The target was the proteasome lid subunit RPN8/RPN11 from Paenibacillus.

Target sequence: MAALRGQQNTLYIPSSVEQEMSEYMFHSLPQEACGIVLGEAAAGGIRISRFQPIRNVAPDPLHHFQLEQAEWIRCIFQEPTLIGVFHSHPRTEPLPSLEDIHALPTFAGLLNVYLIGSPVHPSDSTSHNKMNLHAYEIESATHTPDEVNEGSKHTLQPLQLRMT

Starting nanobody, numbered sequentially along the chain: QVQLQESGGGLVQAGGSLRLSCAASGSISNIRFTGWYRQAPGKEREFVAAIKSNGIIFYRDSVKGRFTISRDNAKNTVYLQMNSLKPEDTAVYYCAAFEKYGDKNGHYWGQGTQVTVSS

A model of the two together, with the target as the first chain:
């Protein structure tokens, strides 16, 4: 029997890296922030080591993200531990939208991890800004004769996220 | 595990055309992204064009409309058709490939092919 997916389905992120992503997200508001993460997949889960912010060059960055092309391509060919992508939802929950799913062909087959962050607005003026961060694994169909909708071949499966 | 062999470089006059080929061999079933970089003397290596295994294509802005990247899956070869060549396109052109096998990434580079555009 094949090993059950999800038994080792945890993403580990250093608190310093999460804080860096959060700071970048808040600095970018009201625009979507984006970038990539470096790390390793191994027994016991996926371990993030670095966040690299990448400028959002979408024509409408309030509602979309597009990684600056030269840096995105450099990461693909020249970052040995490239493992994931991050973007923020400035005004909505960090859940995959239909648009996020339809854009998955850009990342599928290249990345393992898809991270979405949203700002949390504290009710106490003395509270620090906080990011609600969700992690997903990018799943792709291995073989499918259906070719019409490339985006519908890919899904985001929740990962359990743990700070280290 | 993956070997990349460039060909098609040479000397051409400004306004001319060349077609570069990058033939991939070895354990190639997990190559996800293939592209071209170039490096002129005294300059940093720069991105030119790339093609993802699902057909998504990227170009450097300065070559859009002049260069075309394509792939022949039967021959495991990626082509760069370079039209309307200019002296500033003179460089060594390198093929690069990205492989993803499970959770492991692989990066491969060819040895480069010289393109010289004379005025």
């Amino acid at each position: 029997m094949a090993a059950l997916r999800g038994q080792q389905n945890t993403l580990y992120i250093p608190s310093s890296v999460e804080q860096e992503m959060s700071e970048y997200m808040f600095h970018s508001l009201p625009q979507e922030a984006c970038g990539i993460v470096l790390g390793e997949a191994a027994a016991g889960g996926i371990r993030i080591s670095r966040f690299q912010p990448i400028r959002n060059v979408a024509p409408d960055p309030l509602h979309h993200f597009q990684l600056e092309q030269a840096e995105w391509i450099r990461c693909i060919f020249q970052e040995p531990t490239l493992i994931g992508v991050f973007h923020s939802h400035p005004r909505t929950e960090p859940l995959p939208s239909l648009e996020d799913i339809h854009a998955l062909p850009t990342f599928a087959g290249l990345l393992n991890v898809y991270l979405i962050g949203s700002p949390v607005h504290p009710s106490d003026s003395t509270s620090h800004n906080k990011m609600n961060l969700h992690a997903y694994e990018i799943e792709s169909a291995t073989h499918t004769p259906d070719e019409v909708n490339e985006g519908s071949k890919h899904t985001l499966q929740p990962l359990q996220l743990r700070m280290t | 595990q993956v070997q990349l062999q460039e060909s098609g470089g040479g000397l051409v006059q400004a306004g001319g055309s060349l077609r570069l080929s990058c033939a991939a061999s070895g354990s190639i079933s997990n190559i996800r992204f293939t592209g071209w970089y170039r490096q002129a003397p005294g300059k940093e290596r720069e991105f030119v064009a790339a093609i993802k295994s699902n057909g998504i294509i990227f170009y450097r802005d300065s070559v859009k409309g002049r260069f075309t990247i394509s792939r022949d899956n039967a021959k495991n070869t990626v082509y760069l058709q370079m039209n309307s060549l200019k002296p500033e396109d003179t460089a060594v052109y390198y093929c690069a490939a990205f492989e993803k096998y499970g959770d492991k990434n692989g990066h491969y580079w060819g040895q480069g092919t010289q393109v010289t555009v004379s005025s």

Every structure and binding effect described here was computed, and none was measured.

## Design 1: N105L

Due to N105L, the predicted interaction was severely undermined. In the starting nanobody, which served as the baseline, Asn105 in CDR3 hydrogen-bonded to the backbone of target Pro80 and Leu82. Leucine rested against Pro80 but had no polar group to replace those bonds. The binder also lost the hydrogen bond from Asp103 to target Asn112 and the contact between Ala50 and target Phe77. This target loop probably needed a polar partner for its backbone more than a hydrophobic cover, and Asn105 was retained.

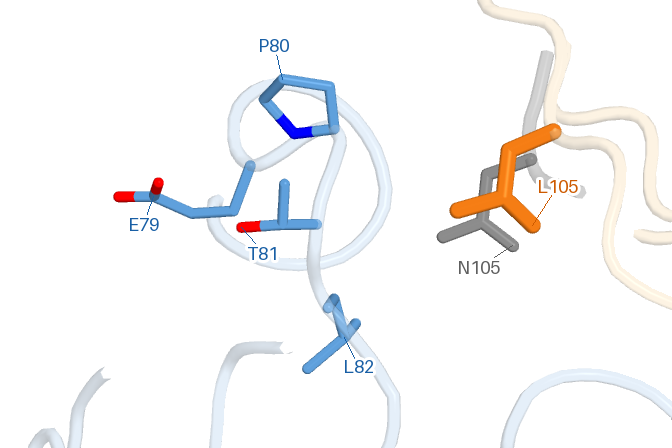
N105L beside target Pro80 and Leu82, with the old side chain in gray, the new one in orange and target residues in blue. Throughout, dashed lines are the polar contacts of just the one model drawn; some don't hold up in repeat predictions, and the text doesn't count them.

## Design 2: R32K

Applied to this binder, R32K was predicted to be roughly neutral for binding. Arg32 in CDR1 lay against target Gly109, and lysine did the same, suggesting that either long, positively charged side chain could cover this loop. Binder Ala50 again lost contact with target Phe77, this time with no evident cost. The mutation was not carried forward.

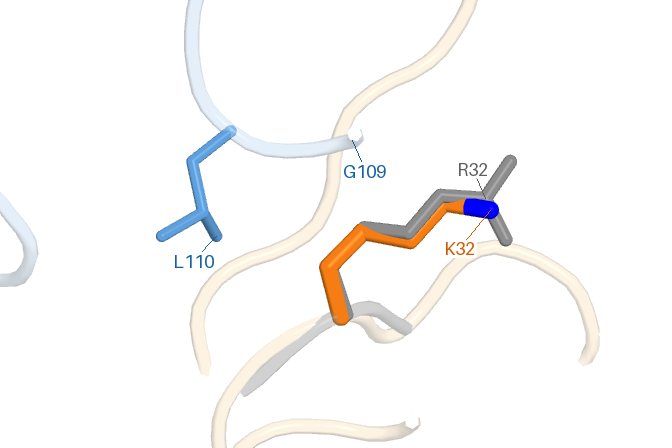
R32K with target Gly109 and Leu110.

## Design 3: G102L

According to the model, G102L likely diminished binding by a wide margin. Gly102 in CDR3 had only grazed target Asn112, and the leucine variant could not be placed reliably on the target. Glycine takes little room and allows backbone shapes that other residues disfavor, so leucine may have crowded the site or distorted the binder's loop. The baseline kept glycine.

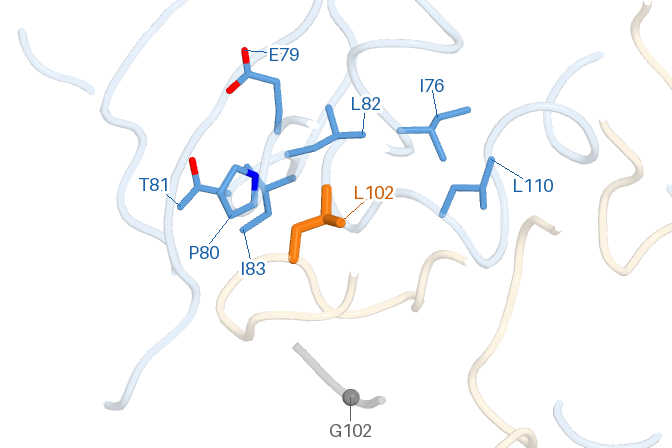
G102L laid onto the baseline pose, with target Ile76, Pro80, Leu82, Ile83 and Leu110.

## Design 4: A50L

Predicted affinity after A50L stood far below that of the baseline. Ala50 in CDR2 had set its methyl group against Phe77, on a target helix. Binder Phe33, Tyr37, Ala96, Phe98 and His107 also surrounded that ring. No dependable binding arrangement emerged with leucine, which plausibly took up space the ring needed, and the mutation was dropped.

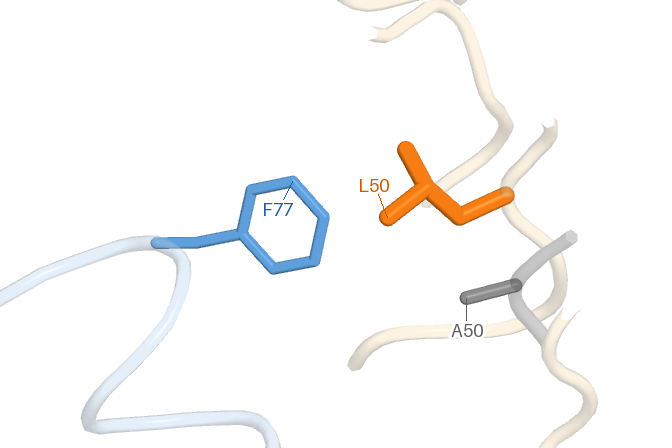
A50L next to target Phe77.

## Design 5: A50Y

With A50Y, modelled binding deteriorated sharply relative to the baseline. A bulky aromatic group replaced the methyl that had met target Phe77, and the binder's placement became uncertain. Aromatic rings can pack well together, but only where there is room. Taken with the leucine result, this suggested a size limit at binder position 50, so alanine stayed.

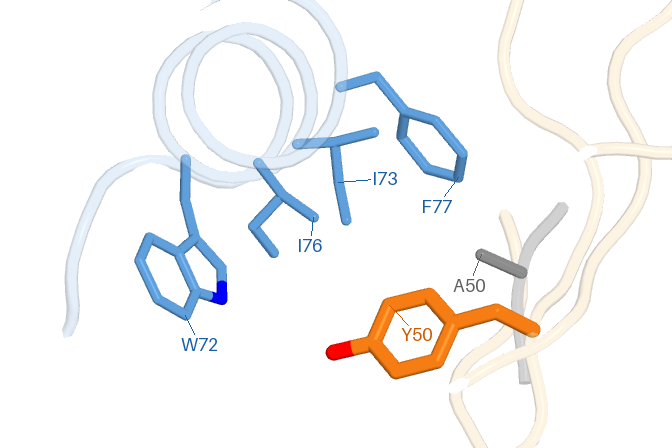
A50Y with target Trp72, Ile73, Ile76 and Phe77.

## Design 6: N54D

N54D left the predicted interaction essentially undisturbed. Asn54 in CDR2 had hydrogen-bonded to the backbone of target Pro105, whereas aspartate, which lacks the amide donor, only brushed that residue. Meanwhile, binder Phe33 picked up a contact with target Leu110. Either the hydrogen bond contributed little or the added packing offset its loss. The baseline was unchanged.

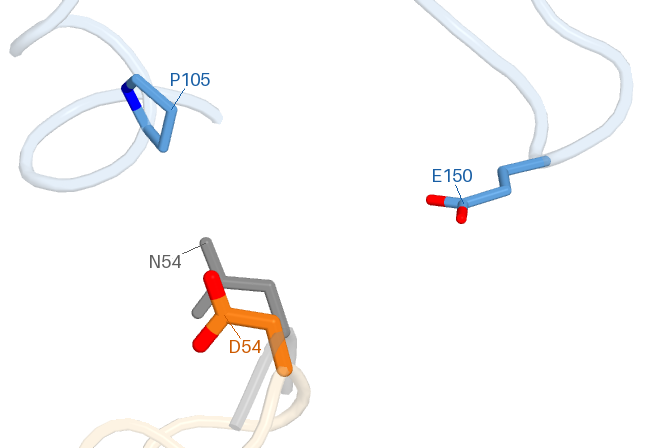
N54D with target Pro105 and Glu150.

## Design 7: K52A

In this binder, K52A was predicted to be highly detrimental to binding. Lys52 in CDR2 had hydrogen-bonded to the backbone of target Pro105 and Ala108 while lying against Thr106 and Leu110. Lysine suits such a spot, where a helix gives way to a loop, because its charged tip can donate to backbone carbonyls while its carbon chain packs alongside. Alanine offered neither the reach nor the donor, which probably explained why no convincing complex was found. Lys52 was kept.

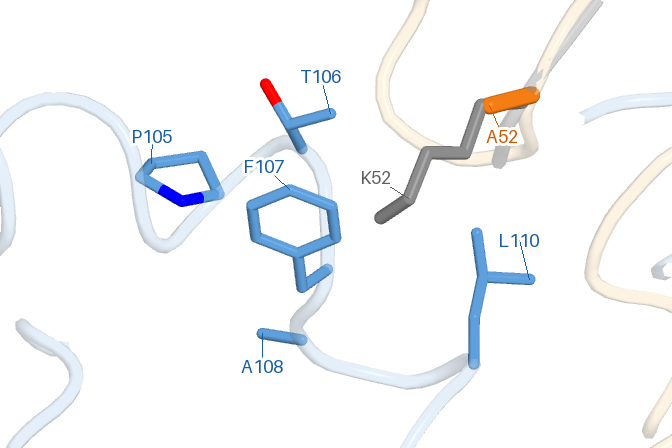
K52A among target Pro105, Thr106, Ala108 and Leu110.

## Design 8: A96E

The model indicated that A96E likely weakened binding greatly. Ala96, at the base of CDR3, had touched target Phe77, and the variant's contacts could not be assigned with confidence. Glutamate presumably brought both excess bulk and a negative charge into a largely nonpolar pocket, though this design could not separate the two effects. Alanine remained in place.

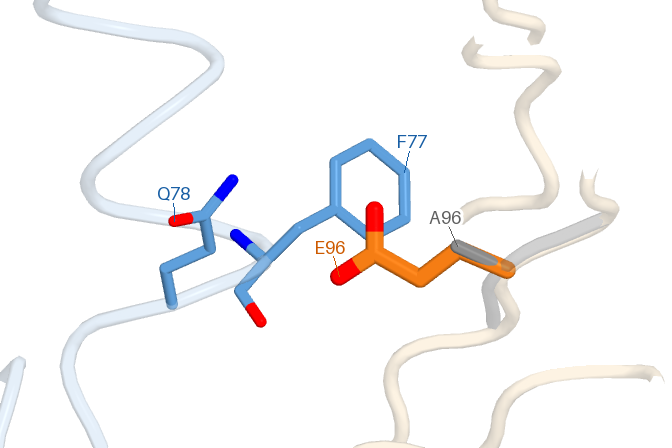
A96E overlaid on the baseline pose, with target Phe77 and Gln78.

## Design 9: T34L

After T34L, computed affinity lay far beneath the baseline's. Thr34 in CDR1 had made only glancing contact with target Phe77, and leucine made no consistent target contact. Binder Phe33 gained packing against target Leu110, while binder Ala50 lost it against Phe77. Each of those shifts had also appeared in a neutral design, so the contacts did not explain the large drop. The mutation was set aside.

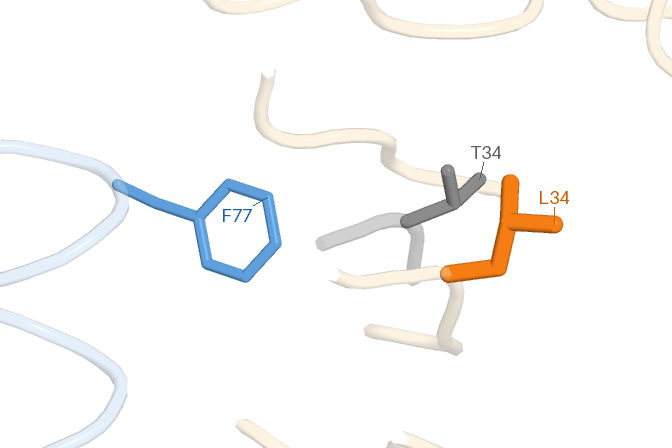
T34L near target Phe77.

## Design 10: T34I

For T34I, predicted binding deteriorated steeply against the baseline. Isoleucine also failed to engage the target steadily. The same shifts at binder Phe33 and Ala50 recurred, and Asp103 lost its hydrogen bond to target Asn112. Isoleucine shares threonine's branching near the backbone, so that shape alone was apparently insufficient. The smaller size or the hydroxyl of threonine may have mattered, and Thr34 stayed.

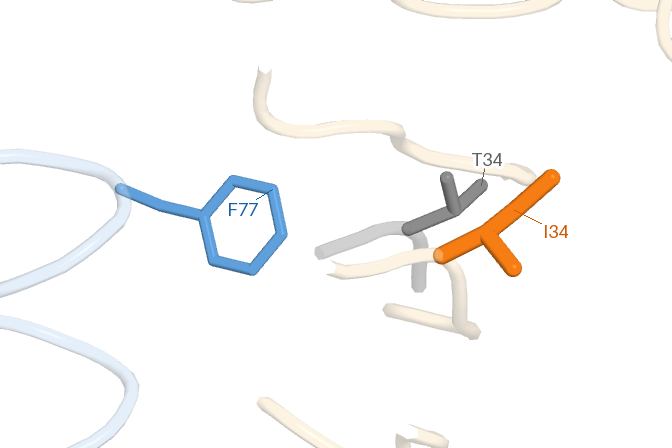
T34I alongside target Phe77.

## Design 11: G35P

Due to G35P, the modelled interaction was badly undermined. Gly35 in CDR1 had been just within reach of target Phe77, and with proline the binder settled into no clear position on the target. Proline restricts the backbone, removes its hydrogen-bond donor and adds bulk, so it may have deformed the nanobody locally or intruded on the space for the target's ring. Glycine was retained.

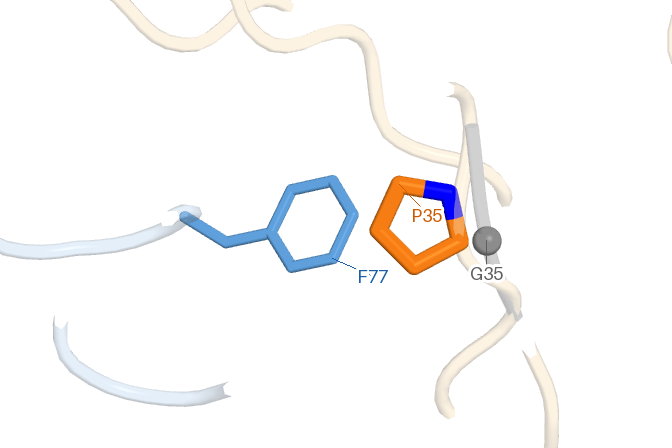
G35P superimposed on the baseline pose, with target Phe77.

## Design 12: T34Y

Applied to the baseline, T34Y was predicted to be very harmful to binding. Where threonine had skimmed target Phe77, tyrosine gave no trustworthy arrangement to inspect. This position usually faces into a nanobody's core, so the larger leucine, isoleucine and tyrosine may all have disturbed the support beneath the binding surface. The baseline kept threonine.

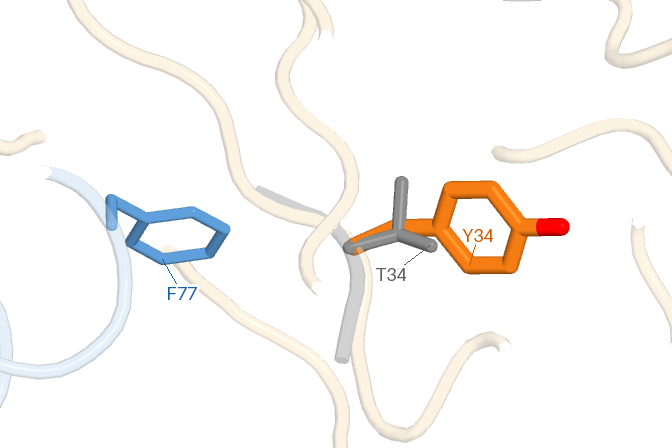
T34Y laid onto the baseline pose, beside target Phe77.

## Design 13: F58R

Going by the model, F58R likely reduced binding severely. Phe58 in CDR2 had rested against Gln69 and Ile73 on the target helix, and no reliable complex was obtained with arginine. A flat, nonpolar ring is a good cover for isoleucine, whereas a flexible, charged side chain probably fitted less closely and was costlier to remove from water. The mutation was discarded.

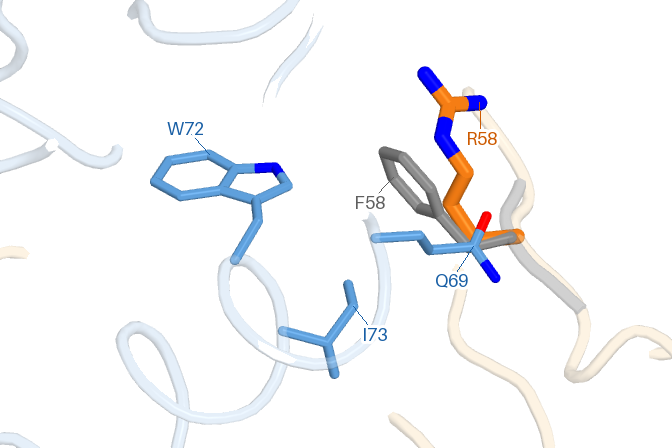
F58R overlaid on the baseline pose, with target Gln69, Trp72 and Ile73.

## Design 14: F33M

Predicted affinity after F33M stood above that of the baseline. Phe33 in CDR1 had contacted target Ile73, Ile76 and Phe77. Methionine kept the latter two and exchanged Ile73 for Leu110, linking the target helix to the neighboring loop. Phenylalanine had also reached Leu110 in several designs that brought no gain, so that contact alone was an incomplete explanation. Methionine, still hydrophobic but slimmer and more flexible, may have fitted this surface more comfortably. The F33M design became the baseline.

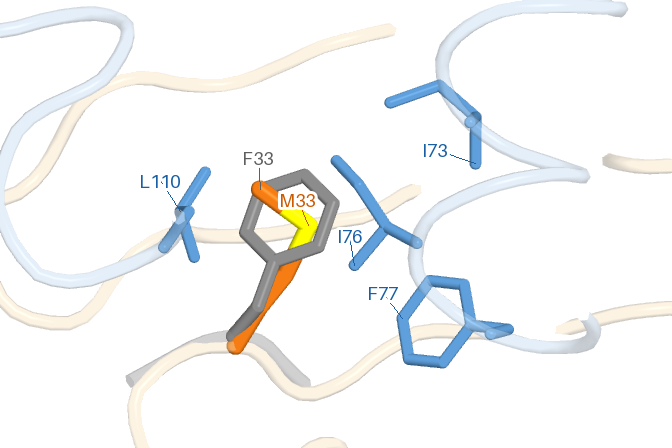
F33M with target Ile73, Ile76, Phe77 and Leu110.

## Design 15: D103V

With D103V, computed binding improved relative to the baseline carrying Met33. Asp103 in CDR3 had touched target Ala41 and hydrogen-bonded to Asn112. Valine gave up that bond, kept the Ala41 contact and added Ile46 and Ile83, nonpolar residues on target strands. Nearby, binder Lys100 gained a hydrogen bond to the backbone of target Leu82 and a contact with Gly109. A compact hydrophobic side chain probably suited this patch better than a carboxylate, and may also have helped CDR3 settle against the target. Val103 joined Met33 in the baseline.

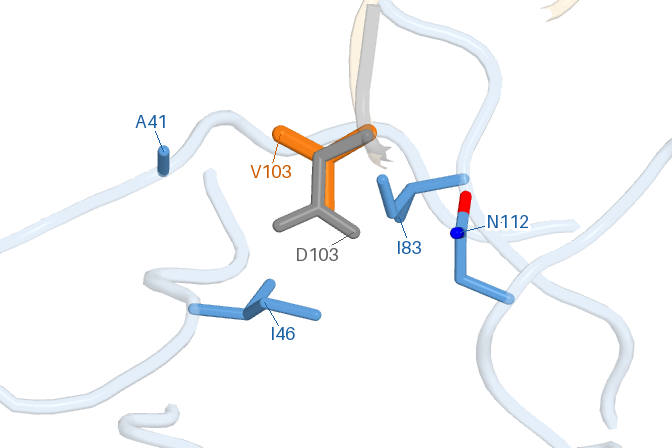
D103V among target Ala41, Ile46, Ile83 and Asn112.

## Design 16: N105W

Owing to N105W, the predicted interaction was much weaker than in the baseline with Met33 and Val103. Tryptophan lay against target Pro80 and kept a hydrogen bond to its backbone, but lost the one asparagine had made to Leu82. Binder Lys100 also lost its contacts with target Leu82 and Gly109, and binder Ala50 parted from target Phe77. New contacts from binder Met33 and Tyr37 to target Ile73, and from binder Phe47 to target Ala70, did not compensate and may have reflected a shift of the whole nanobody. Both replacements for Asn105 added bulk and lost the Leu82 bond, suggesting that the site favored a small amide able to both donate and accept hydrogen bonds. Asn105 stayed.

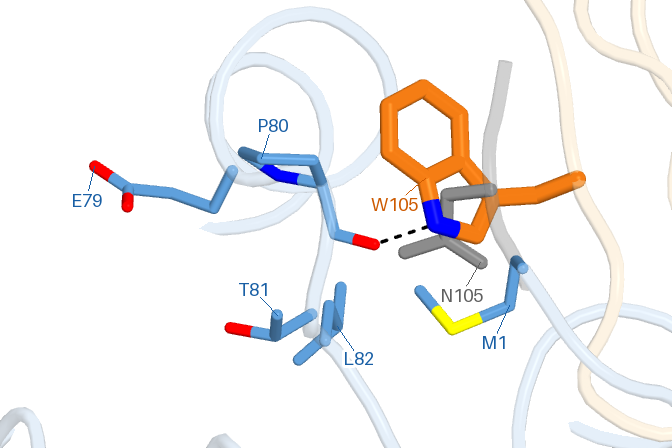
N105W with target Glu79, Pro80, Thr81 and Leu82.

## Final design

The best design was design 15, which combined F33M and D103V. Its predicted binding was far better than that of the starting nanobody, and its interface was modelled with confidence.

Final sequence: QVQLQESGGGLVQAGGSLRLSCAASGSISNIRMTGWYRQAPGKEREFVAAIKSNGIIFYRDSVKGRFTISRDNAKNTVYLQMNSLKPEDTAVYYCAAFEKYGVKNGHYWGQGTQVTVSS

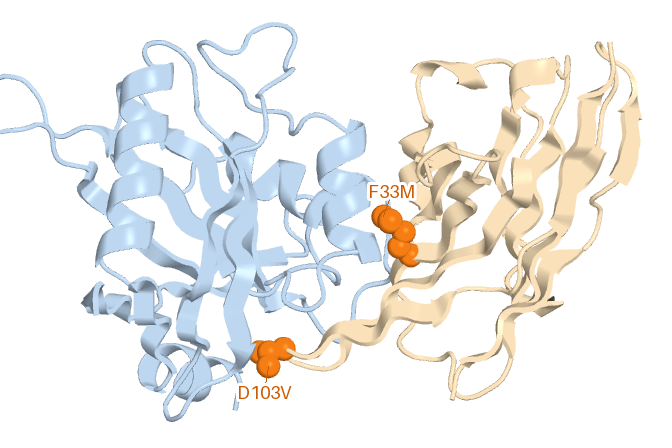
The final complex, with the target in pale blue, the binder in pale orange and the side chains introduced by F33M and D103V as orange spheres.

## What the target favored

The predictions favored a close-fitting, largely nonpolar surface around target Ile73, Ile76 and Phe77. Binder Met33, Tyr37, Phe47, Phe58, Phe98 and His107 supplied the packing, while the small Gly35, Ala50 and Ala96 apparently left room for the Phe77 ring. Methionine was preferred to phenylalanine at binder position 33, and valine to aspartate at 103, facing target Ala41, Ile46 and Ile83.

They also favored hydrogen bonds to the target's backbone, from a long donor, binder Lys52, to Pro105 and Ala108, and from a compact amide, binder Asn105, to Pro80 and Leu82. Binder positions 32 and 54 each tolerated a conservative mutation. The changes to avoid in the binder, by these predictions, were added bulk at 34, 50, 102 or 105, proline at 35, a short side chain at 52, arginine at 58 and glutamate at 96.